This site poses a problem of mixed chemistry: its strands and loops set positive charges and polar groups beside exposed hydrophobic side chains, and a binder has to accommodate them all. The target is a ToxB-like N-terminal ascomycota domain-containing protein from Colletotrichum scovillei, and the binder is an antibody Fv. Plausible as they may seem, all structures and binding effects here are computed, not measured.

Target sequence: MKTSAIIAVAAQAVAVFANCRVQVLDANNFQIGTACIPKDGQGSVSYNGRNYFITATSSCGLGFISTQTHPAGWQLKLLGNC

Starting design, the first lead: VH: DVQLQESGPSLVKPSQTLSLTCSVTGDVDPDEDWSWIRKFPGNRLEYMGYVEYDGDTEYNPSLKSRISITRDTSKNQYYLDLNSVTTEDTATYYCANFNGQYWGQGTLVTVSA VL: DIVLTQSPATLSVTPGNSVSLSCRASQSVGNFLHWYQQKSHESPRLLIKATSTRASGIPSRFSGSGSGTDFTLSINSVETEDFGMYFCQQYDEWPFTFGGGTKLEIK

Computed backbone of the complex, before any changes:
């Protein structure tokens, strides 16, 4: 018996989570929110009714967009792929 | 002035699906992410997963093939489905917001033949 | 998964005395650690955020310290309403995990 034949594990090659799960933290490392940000793209986290836009590279390097002000000391922390 | 209330059956038979609802009332940020957390007999807590504002989810890998968390934004309701339960799924189930500021009172679900 | 080991499992104390509760992580979690209190028949209550910041409404007799793998919750001059369970929770890596808890009880 082989279940795992399914093995096709090949799935592994799939890779691919197309997106980066980010945790947004304030200056004291409190959790503000999370979002799933496209690799080589842009997404947002919402907080107090405002969207804050975040870019991700293909390796999940994260940044706030430079054309928007965000609260001082906010940080981005990768939680994984999504 | 934010209140969370879990509802659903308190007894579920093995191999069935456990389905719970979290109803949120009060002045809560509509952009909140909502989590399900359970506490087993013996005081062990497990973070089961959460659903983001836009409906994206993240699940504990230990539950991934069995768990589904969804939301109905228009009702401020959040749902947990746990498939193929066994007696080891007997626990008190809580809904909470993502950062743990608000919790429901918890509902005990017993899985028994 | 990151394992959080809390000690002692049970801590008996006379009100008015001070105590410290330990939480140790199986790998560094930076300062990404919360403490919760759970009294009998109640939901967990967030006490300390990010290792050392008290949550809103938490009395100053509660404080948190540590970093990396070793964390401490301190309660100065324990009051009768402080008895119950205390849990640490890491949010450095998914899945988020909790410690096994410390029961604080009256001596």
């Amino acid at each position: 018996m082989k279940t795992s034949a399914i093995i096709a594990v090949a799935a592994q090659a799939v890779a691919v989570f197309a997106n980066c799960r980010v945790q947004v933290l304030d200056a004291n490392n409190f959790q503000i929110g999370t979002a799933c940000i496209p690799k080589d793209g842009q997404g947002s986290v919402s907080y107090n009714g405002r969207n804050y836009f975040i870019t991700a590279t293909s390796s999940c390097g994260l940044g706030f967009i430079s054309t928007q002000t965000h609260p001082a000391g906010w940080q981005l922390k990768l939680l994984g792929n999504c | 002035d934010v209140q969370l209330q879990e509802s659903g059956p308190s007894l579920v038979k093995p191999s069935q699906t456990l389905s719970l609802t979290c109803s949120v009332t009060g002045d809560v940020d509509p952009d909140e992410d909502w989590s399900w957390i359970r506490k087993f007999p013996g005081n062990r807590l497990e973070y089961m997963g959460y659903v983001e504002y836009d409906g994206d989810t993240e699940y504990n890998p230990s539950l991934k093939s069995r768990i589904s968390i969804t939301r109905d934004t228009s009702k401020n309701q959040y749902y947990l489905d746990l498939n193929s339960v066994t007696t080891e799924d007997t626990a008190t189930y809580y809904c909470a917001n993502f950062n743990g500021q608000y919790w429901g009172q918890g509902t005990l679900v017993t899985v028994s033949a | 998964d990151i394992v959080l080991t809390q000690s002692p499992a049970t801590l008996s104390v006379t009100p008015g005395n001070s105590v410290s509760l330990s939480c140790r992580a199986s790998q560094s979690v930076g300062n990404f650690l919360h403490w919760y209190q759970q009294k009998s028949h109640e939901s967990p209550r967030l006490l300390i955020k990010a290792t050392s910041t008290r949550a809103s409404g938490i009395p100053s007799r509660f404080s948190g310290s540590g970093s990396g793998t070793d964390f401490t919750l301190s309660i100065n001059s324990v009051e009768t309403e402080d008895f119950g369970m205390y849990f640490c929770q890491q949010y450095d890596e998914w899945p988020f995990t909790f410690g096994g808890g410390t029961k604080l009880e009256i001596k």

Residues are numbered sequentially along each chain, not by an antibody scheme.

Problem: Would light F32→N be a predicted gain or loss for binding?

Solution: Neither, so the lead stays. In CDR-L1, F32 packs against target L25, N29 and K77. Asparagine trades this for a hydrogen bond to N29, while light N31 loses its hold on that residue. The aromatic ring appears dispensable.

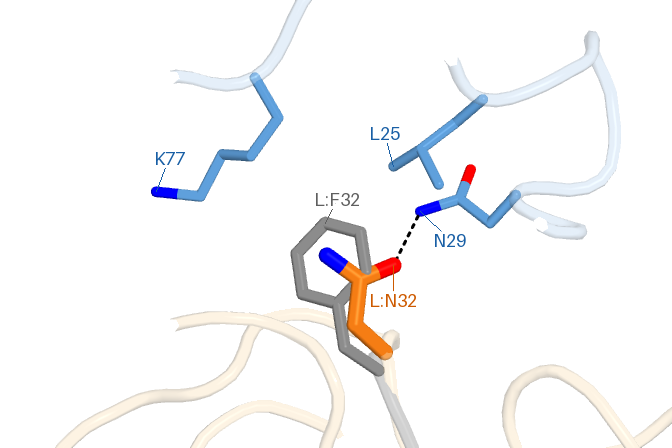
Light F32→N beside target L25, N29 and K77, with the old side chain gray, the new one orange and the target blue. Each close-up shows one of several predicted models, with close polar atoms joined by dashes; the discussion ignores those that don't recur across predictions.

Problem: I need predicted binding at least as good as the current lead's. Does heavy E58→L with light N31→V and A50→Q clear that bar?

Solution: No, it falls far short. No reliable binding pose emerges. Leucine cannot keep the CDR-H2 salt bridge to target R21, valine cannot make the side-chain hydrogen bond to target N29, and glutamine may crowd N29 from CDR-L2. Any of these could be responsible.

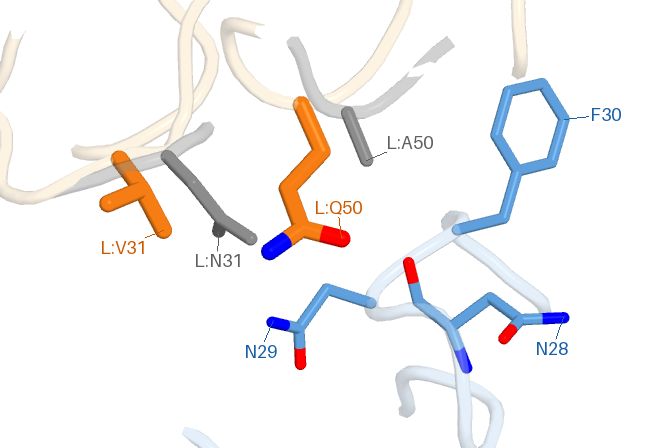
Light A50→Q and N31→V near target N28, N29 and F30.

Problem: Might light F96→D be expected to bind more poorly?

Solution: Yes, much poorer binding is expected. F96, in CDR-L3, rests against target L79, and the variant has no dependable pose. A short, charged side chain probably makes a poor partner for leucine.

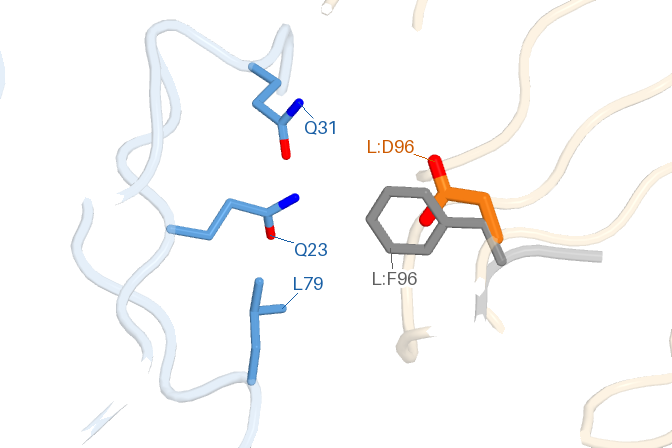
Light F96→D with target Q23, Q31 and L79.

Problem: Would light F96→Y be a modelled gain or loss?

Solution: A large loss. Tyrosine keeps the ring that meets target L79, yet the placement becomes uncertain. Together with the aspartate result, this suggests a snug, nonpolar spot where even a hydroxyl is unwelcome.

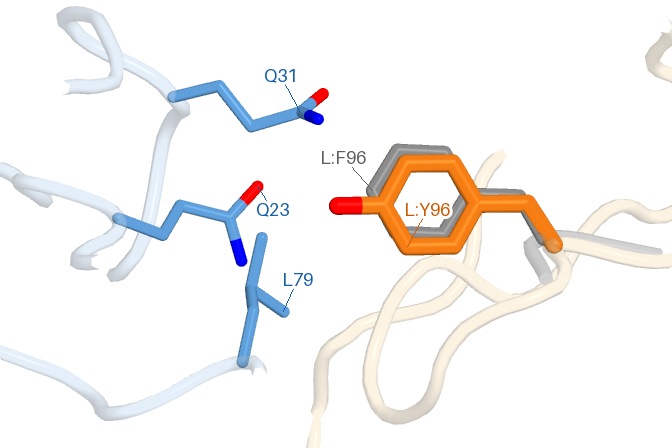
Light F96→Y with target Q23, Q31 and L79.

Problem: Does a variant with heavy Y50→N, F98→T and N99→H at least match the current lead's predicted binding?

Solution: No, it is far weaker. In the lead's CDR-H3, F98 covers target Q31 and T34, and N99 hydrogen-bonds to the Q31 backbone. Y50, in CDR-H2, only grazes the target. Removing two rings and enlarging the asparagine may spoil the fit, but no trustworthy pose shows how.

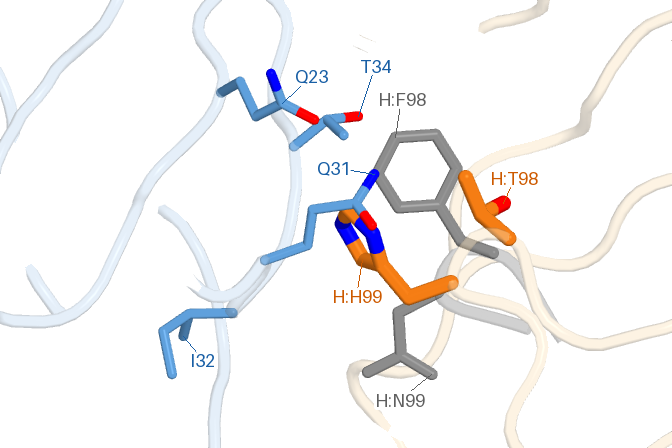
Heavy N99→H and F98→T near target Q31 and T34.

Problem: Might light Y91→D be expected to weaken binding?

Solution: Yes, greatly. This CDR-L3 tyrosine lies against target Q31, hydrogen-bonds to the backbone of target N29, and bonds through its own backbone to target Q23. Aspartate probably lacks the reach and surface to replace it, and no convincing pose remains.

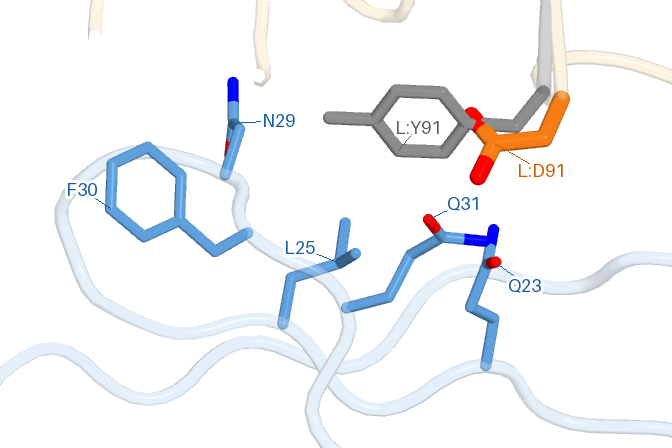
Light Y91→D among target Q23, N29 and Q31.

Problem: Would heavy D29→S, E52→Y and E58→D with light Y91→K be a predicted gain or loss?

Solution: A large loss. The binder shifts, and heavy positions 52 and 58 both lose their salt bridges to target R21, although Y52 still packs there. Heavy S29 drops a bond to the target N48 backbone, and light K91 merely brushes target K77. A new bridge from heavy D54 to R21 apparently cannot compensate.

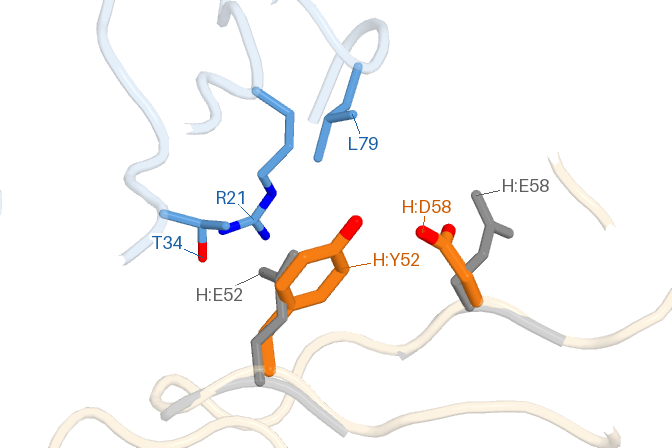
Heavy E52→Y and E58→D with target R21, T34 and L79.

Problem: I need to keep or improve predicted binding. Does heavy D33→H manage it?

Solution: Yes, it surpasses the current lead and replaces it. At this CDR-H1 position, histidine keeps aspartate's hydrogen bond to the target T34 backbone and adds packing on target G33. Glycine has no side chain, so a flat ring can plausibly settle close to the strand. Heavy Y50 also gains a hydrogen bond to T34, and heavy F98 now reaches G33.

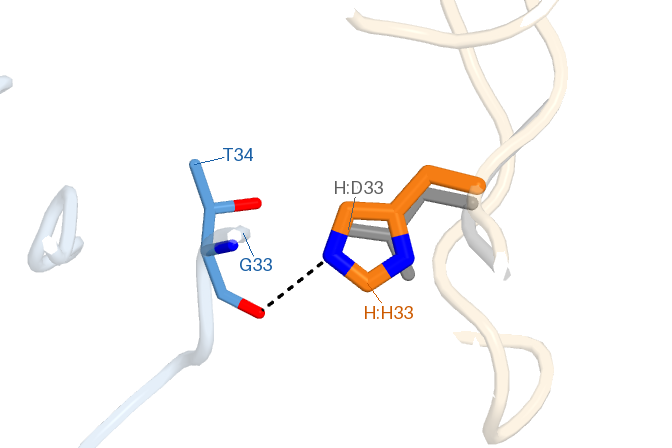
Heavy D33→H beside target G33 and T34.

Problem: Might heavy D31→M, E52→V and F98→S with light K49→D be expected to bind more poorly?

Solution: Yes, far more poorly, with no well-defined pose. Valine cannot reproduce E52's salt bridge to target R21 or its hydrogen bonds to T34 and A35. The other mutations alter contacts with target S46, Q31 and F30, so the blame cannot be assigned.

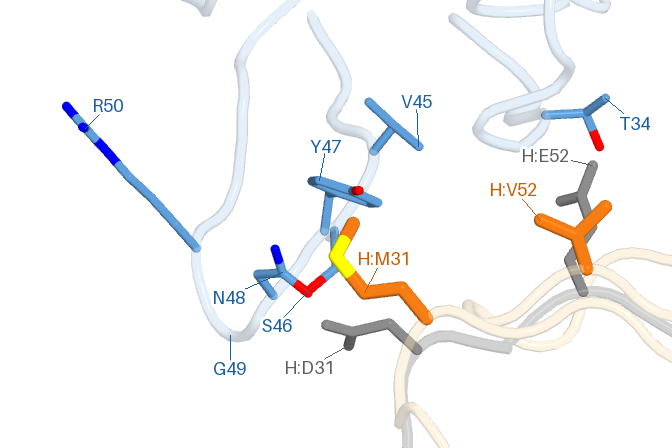
Heavy D31→M and E52→V near target T34, S46 and N48.

Problem: Would heavy D31→V and Y53→K with light K49→R be a computed gain or loss?

Solution: A gain, and this becomes the current lead. Heavy V31 still packs on target S46 but gives up hydrogen bonds to S46, N48 and G49. Heavy K53, in CDR-H2, stays against target V45 and S46, exchanging a bond to the S46 backbone for one to S44. Light R49, a framework residue, packs on target F30 as lysine did. With several contacts lost, the improvement has no obvious explanation.

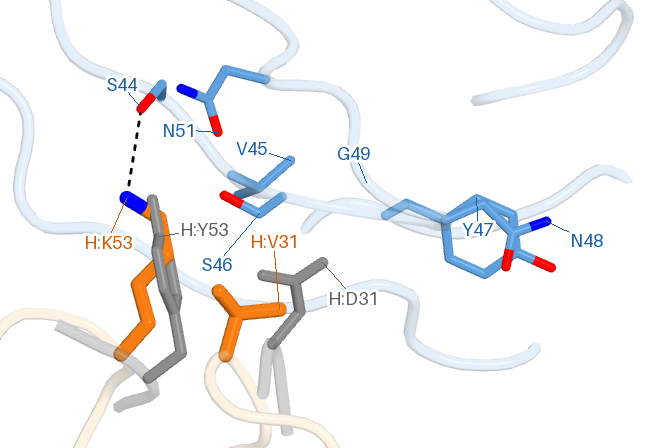
Heavy Y53→K and D31→V with target S44, V45 and S46.

Problem: Does heavy Y50→I, T57→D and F98→Y with light R49→S reach the current lead's predicted binding?

Solution: No, it misses by a wide margin, and its pose is uncertain. Isoleucine lacks the hydroxyl that bonds to target T34, and serine is probably too short to cover target F30. The other mutations could disturb heavy T57's backbone bond to target R21 or the packing around target G33.

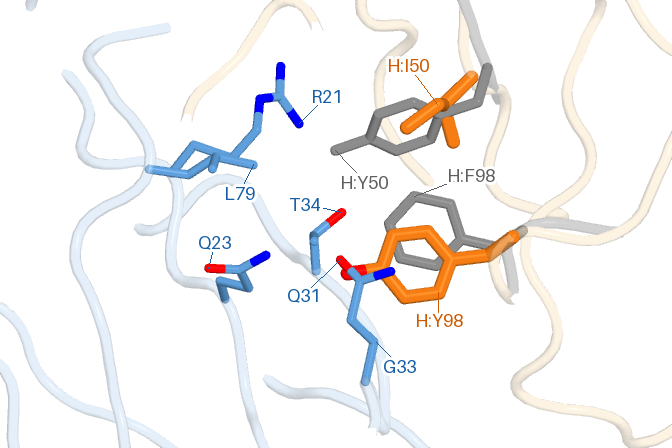
Heavy F98→Y and Y50→I near target Q31, G33 and T34.

Problem: Might heavy H33→Y and Q101→Y with light N31→R and Y91→S be expected to lower affinity?

Solution: Yes, sharply, and no credible pose is found. Heavy Q101 and light N31 hardly meet the target, so the likelier causes are crowding of target G33 by heavy Y33 and the loss of light Y91's ring from target Q31.

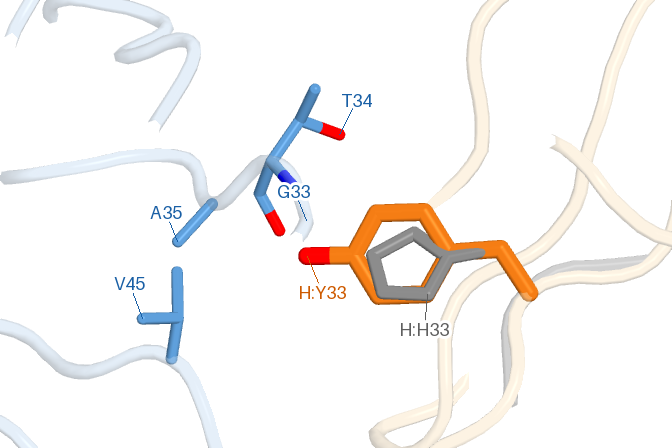
Heavy H33→Y beside target G33 and T34.

Problem: Would light G30→D be a predicted gain or loss?

Solution: Neither, and it is not kept. This CDR-L1 position makes no lasting target contact with either residue. Neighboring light N31 regains its hydrogen bond to target N29, without evident benefit.

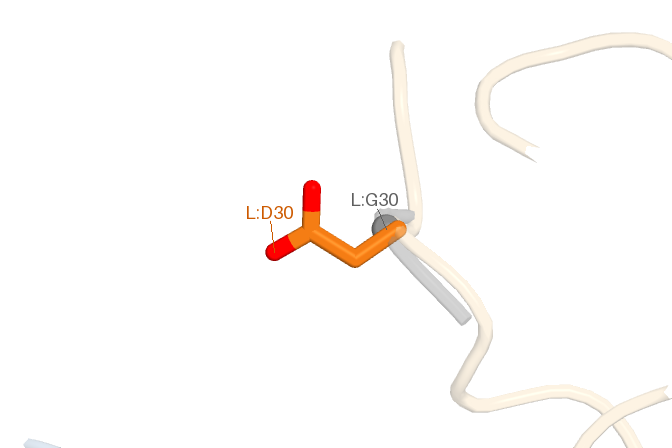
Light G30→D, with no target residue close enough to be drawn.

Problem: I need no drop in predicted binding. Does heavy Y50→R and N99→W with light F32→Y qualify?

Solution: No, it falls well below the current lead and lacks a reliable pose. Tryptophan is much larger than the asparagine that bonds to target Q31 through both side chain and backbone. Arginine would bring positive charge near target R21, and tyrosine adds a hydroxyl near target L25. Each is a possible cause.

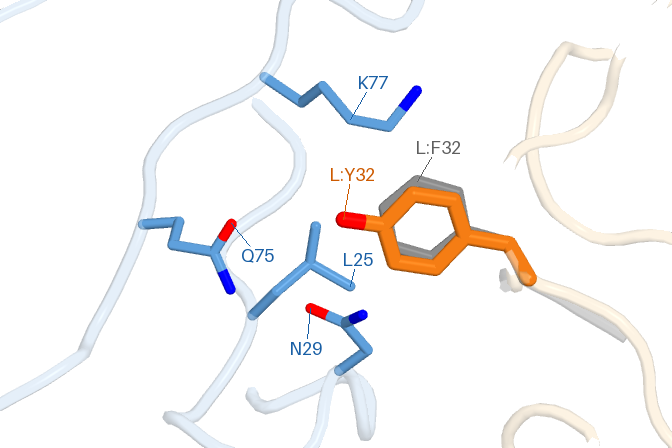
Light F32→Y with target L25, N29 and K77.

Problem: Might heavy Y50→F, E52→K and N99→G with light D92→G be expected to bind more poorly?

Solution: Yes, far poorer binding is expected, with no clear pose. Together the mutations strip away the side-chain groups that bond to target T34, R21, Q31 and K77, respectively. Lysine facing R21 may also turn attraction into repulsion.

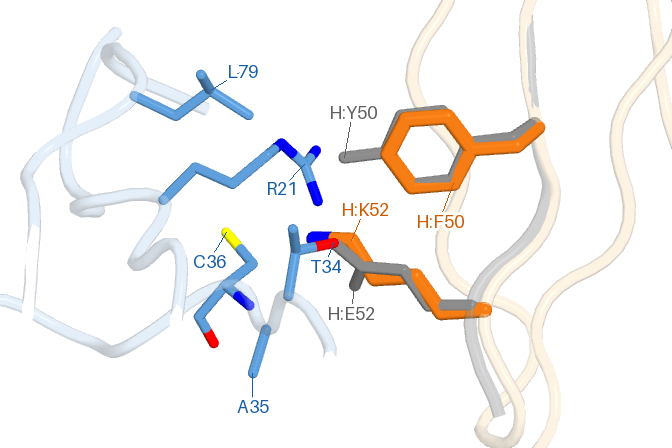
Heavy E52→K and Y50→F near target R21, T34 and A35.

Problem: Would heavy V31→K and F98→L with light N31→T and F32→L be a modelled gain or loss?

Solution: A gain, and all four are kept. Light T31 hydrogen-bonds to target N29, which asparagine only grazed. The leucines cover less than the rings did: heavy L98 retains target Q31, and light L32 retains target L25 and N29. Heavy K31 leaves target S46, while heavy E52 and D56 newly reach target C36. Smaller side chains may let the binder seat better, though no mutation is tested alone.

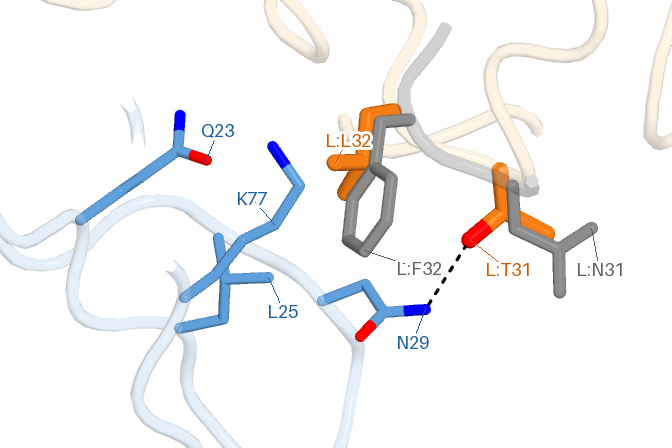
Light F32→L and N31→T with target L25, N29 and K77.

This is the best design overall, with a confidently modelled interface and far better predicted binding than the start. It carries heavy K31, H33, K53 and L98 and light T31, L32 and R49.

Final sequence: VH: DVQLQESGPSLVKPSQTLSLTCSVTGDVDPKEHWSWIRKFPGNRLEYMGYVEKDGDTEYNPSLKSRISITRDTSKNQYYLDLNSVTTEDTATYYCANLNGQYWGQGTLVTVSA VL: DIVLTQSPATLSVTPGNSVSLSCRASQSVGTLLHWYQQKSHESPRLLIRATSTRASGIPSRFSGSGSGTDFTLSINSVETEDFGMYFCQQYDEWPFTFGGGTKLEIK

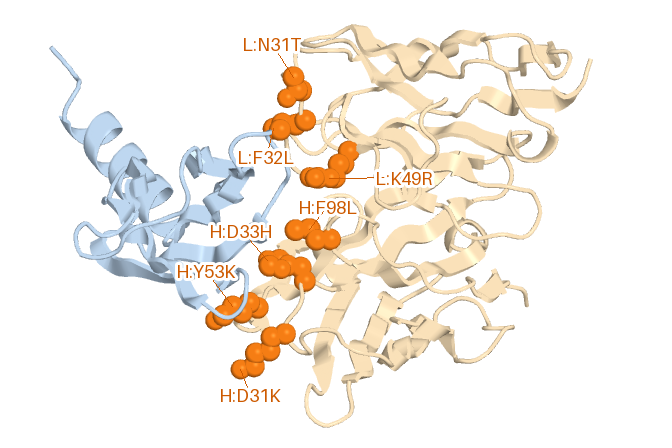
The final complex, with the target pale blue, the binder pale orange and the changed side chains as orange spheres.

The predictions favor histidine at heavy 33 against target G33 and T34, phenylalanine at light 96 against target L79, and tyrosine at light 91 across target N29 and Q31. These preferences rest on single mutations.

Less directly, they favor acids at heavy 52 and 58 for target R21 and at light 92 for target K77, with hydrogen bonds from heavy Y50 to target T34 and heavy N99 to target Q31. Leucine suffices at heavy 98 and light 32, a long basic side chain suits light 49 beside target F30, and heavy 31 and light 30 look permissive. The predictions argue against polar groups at light 96, shrinking light 91, and combinations that remove the acids facing target R21.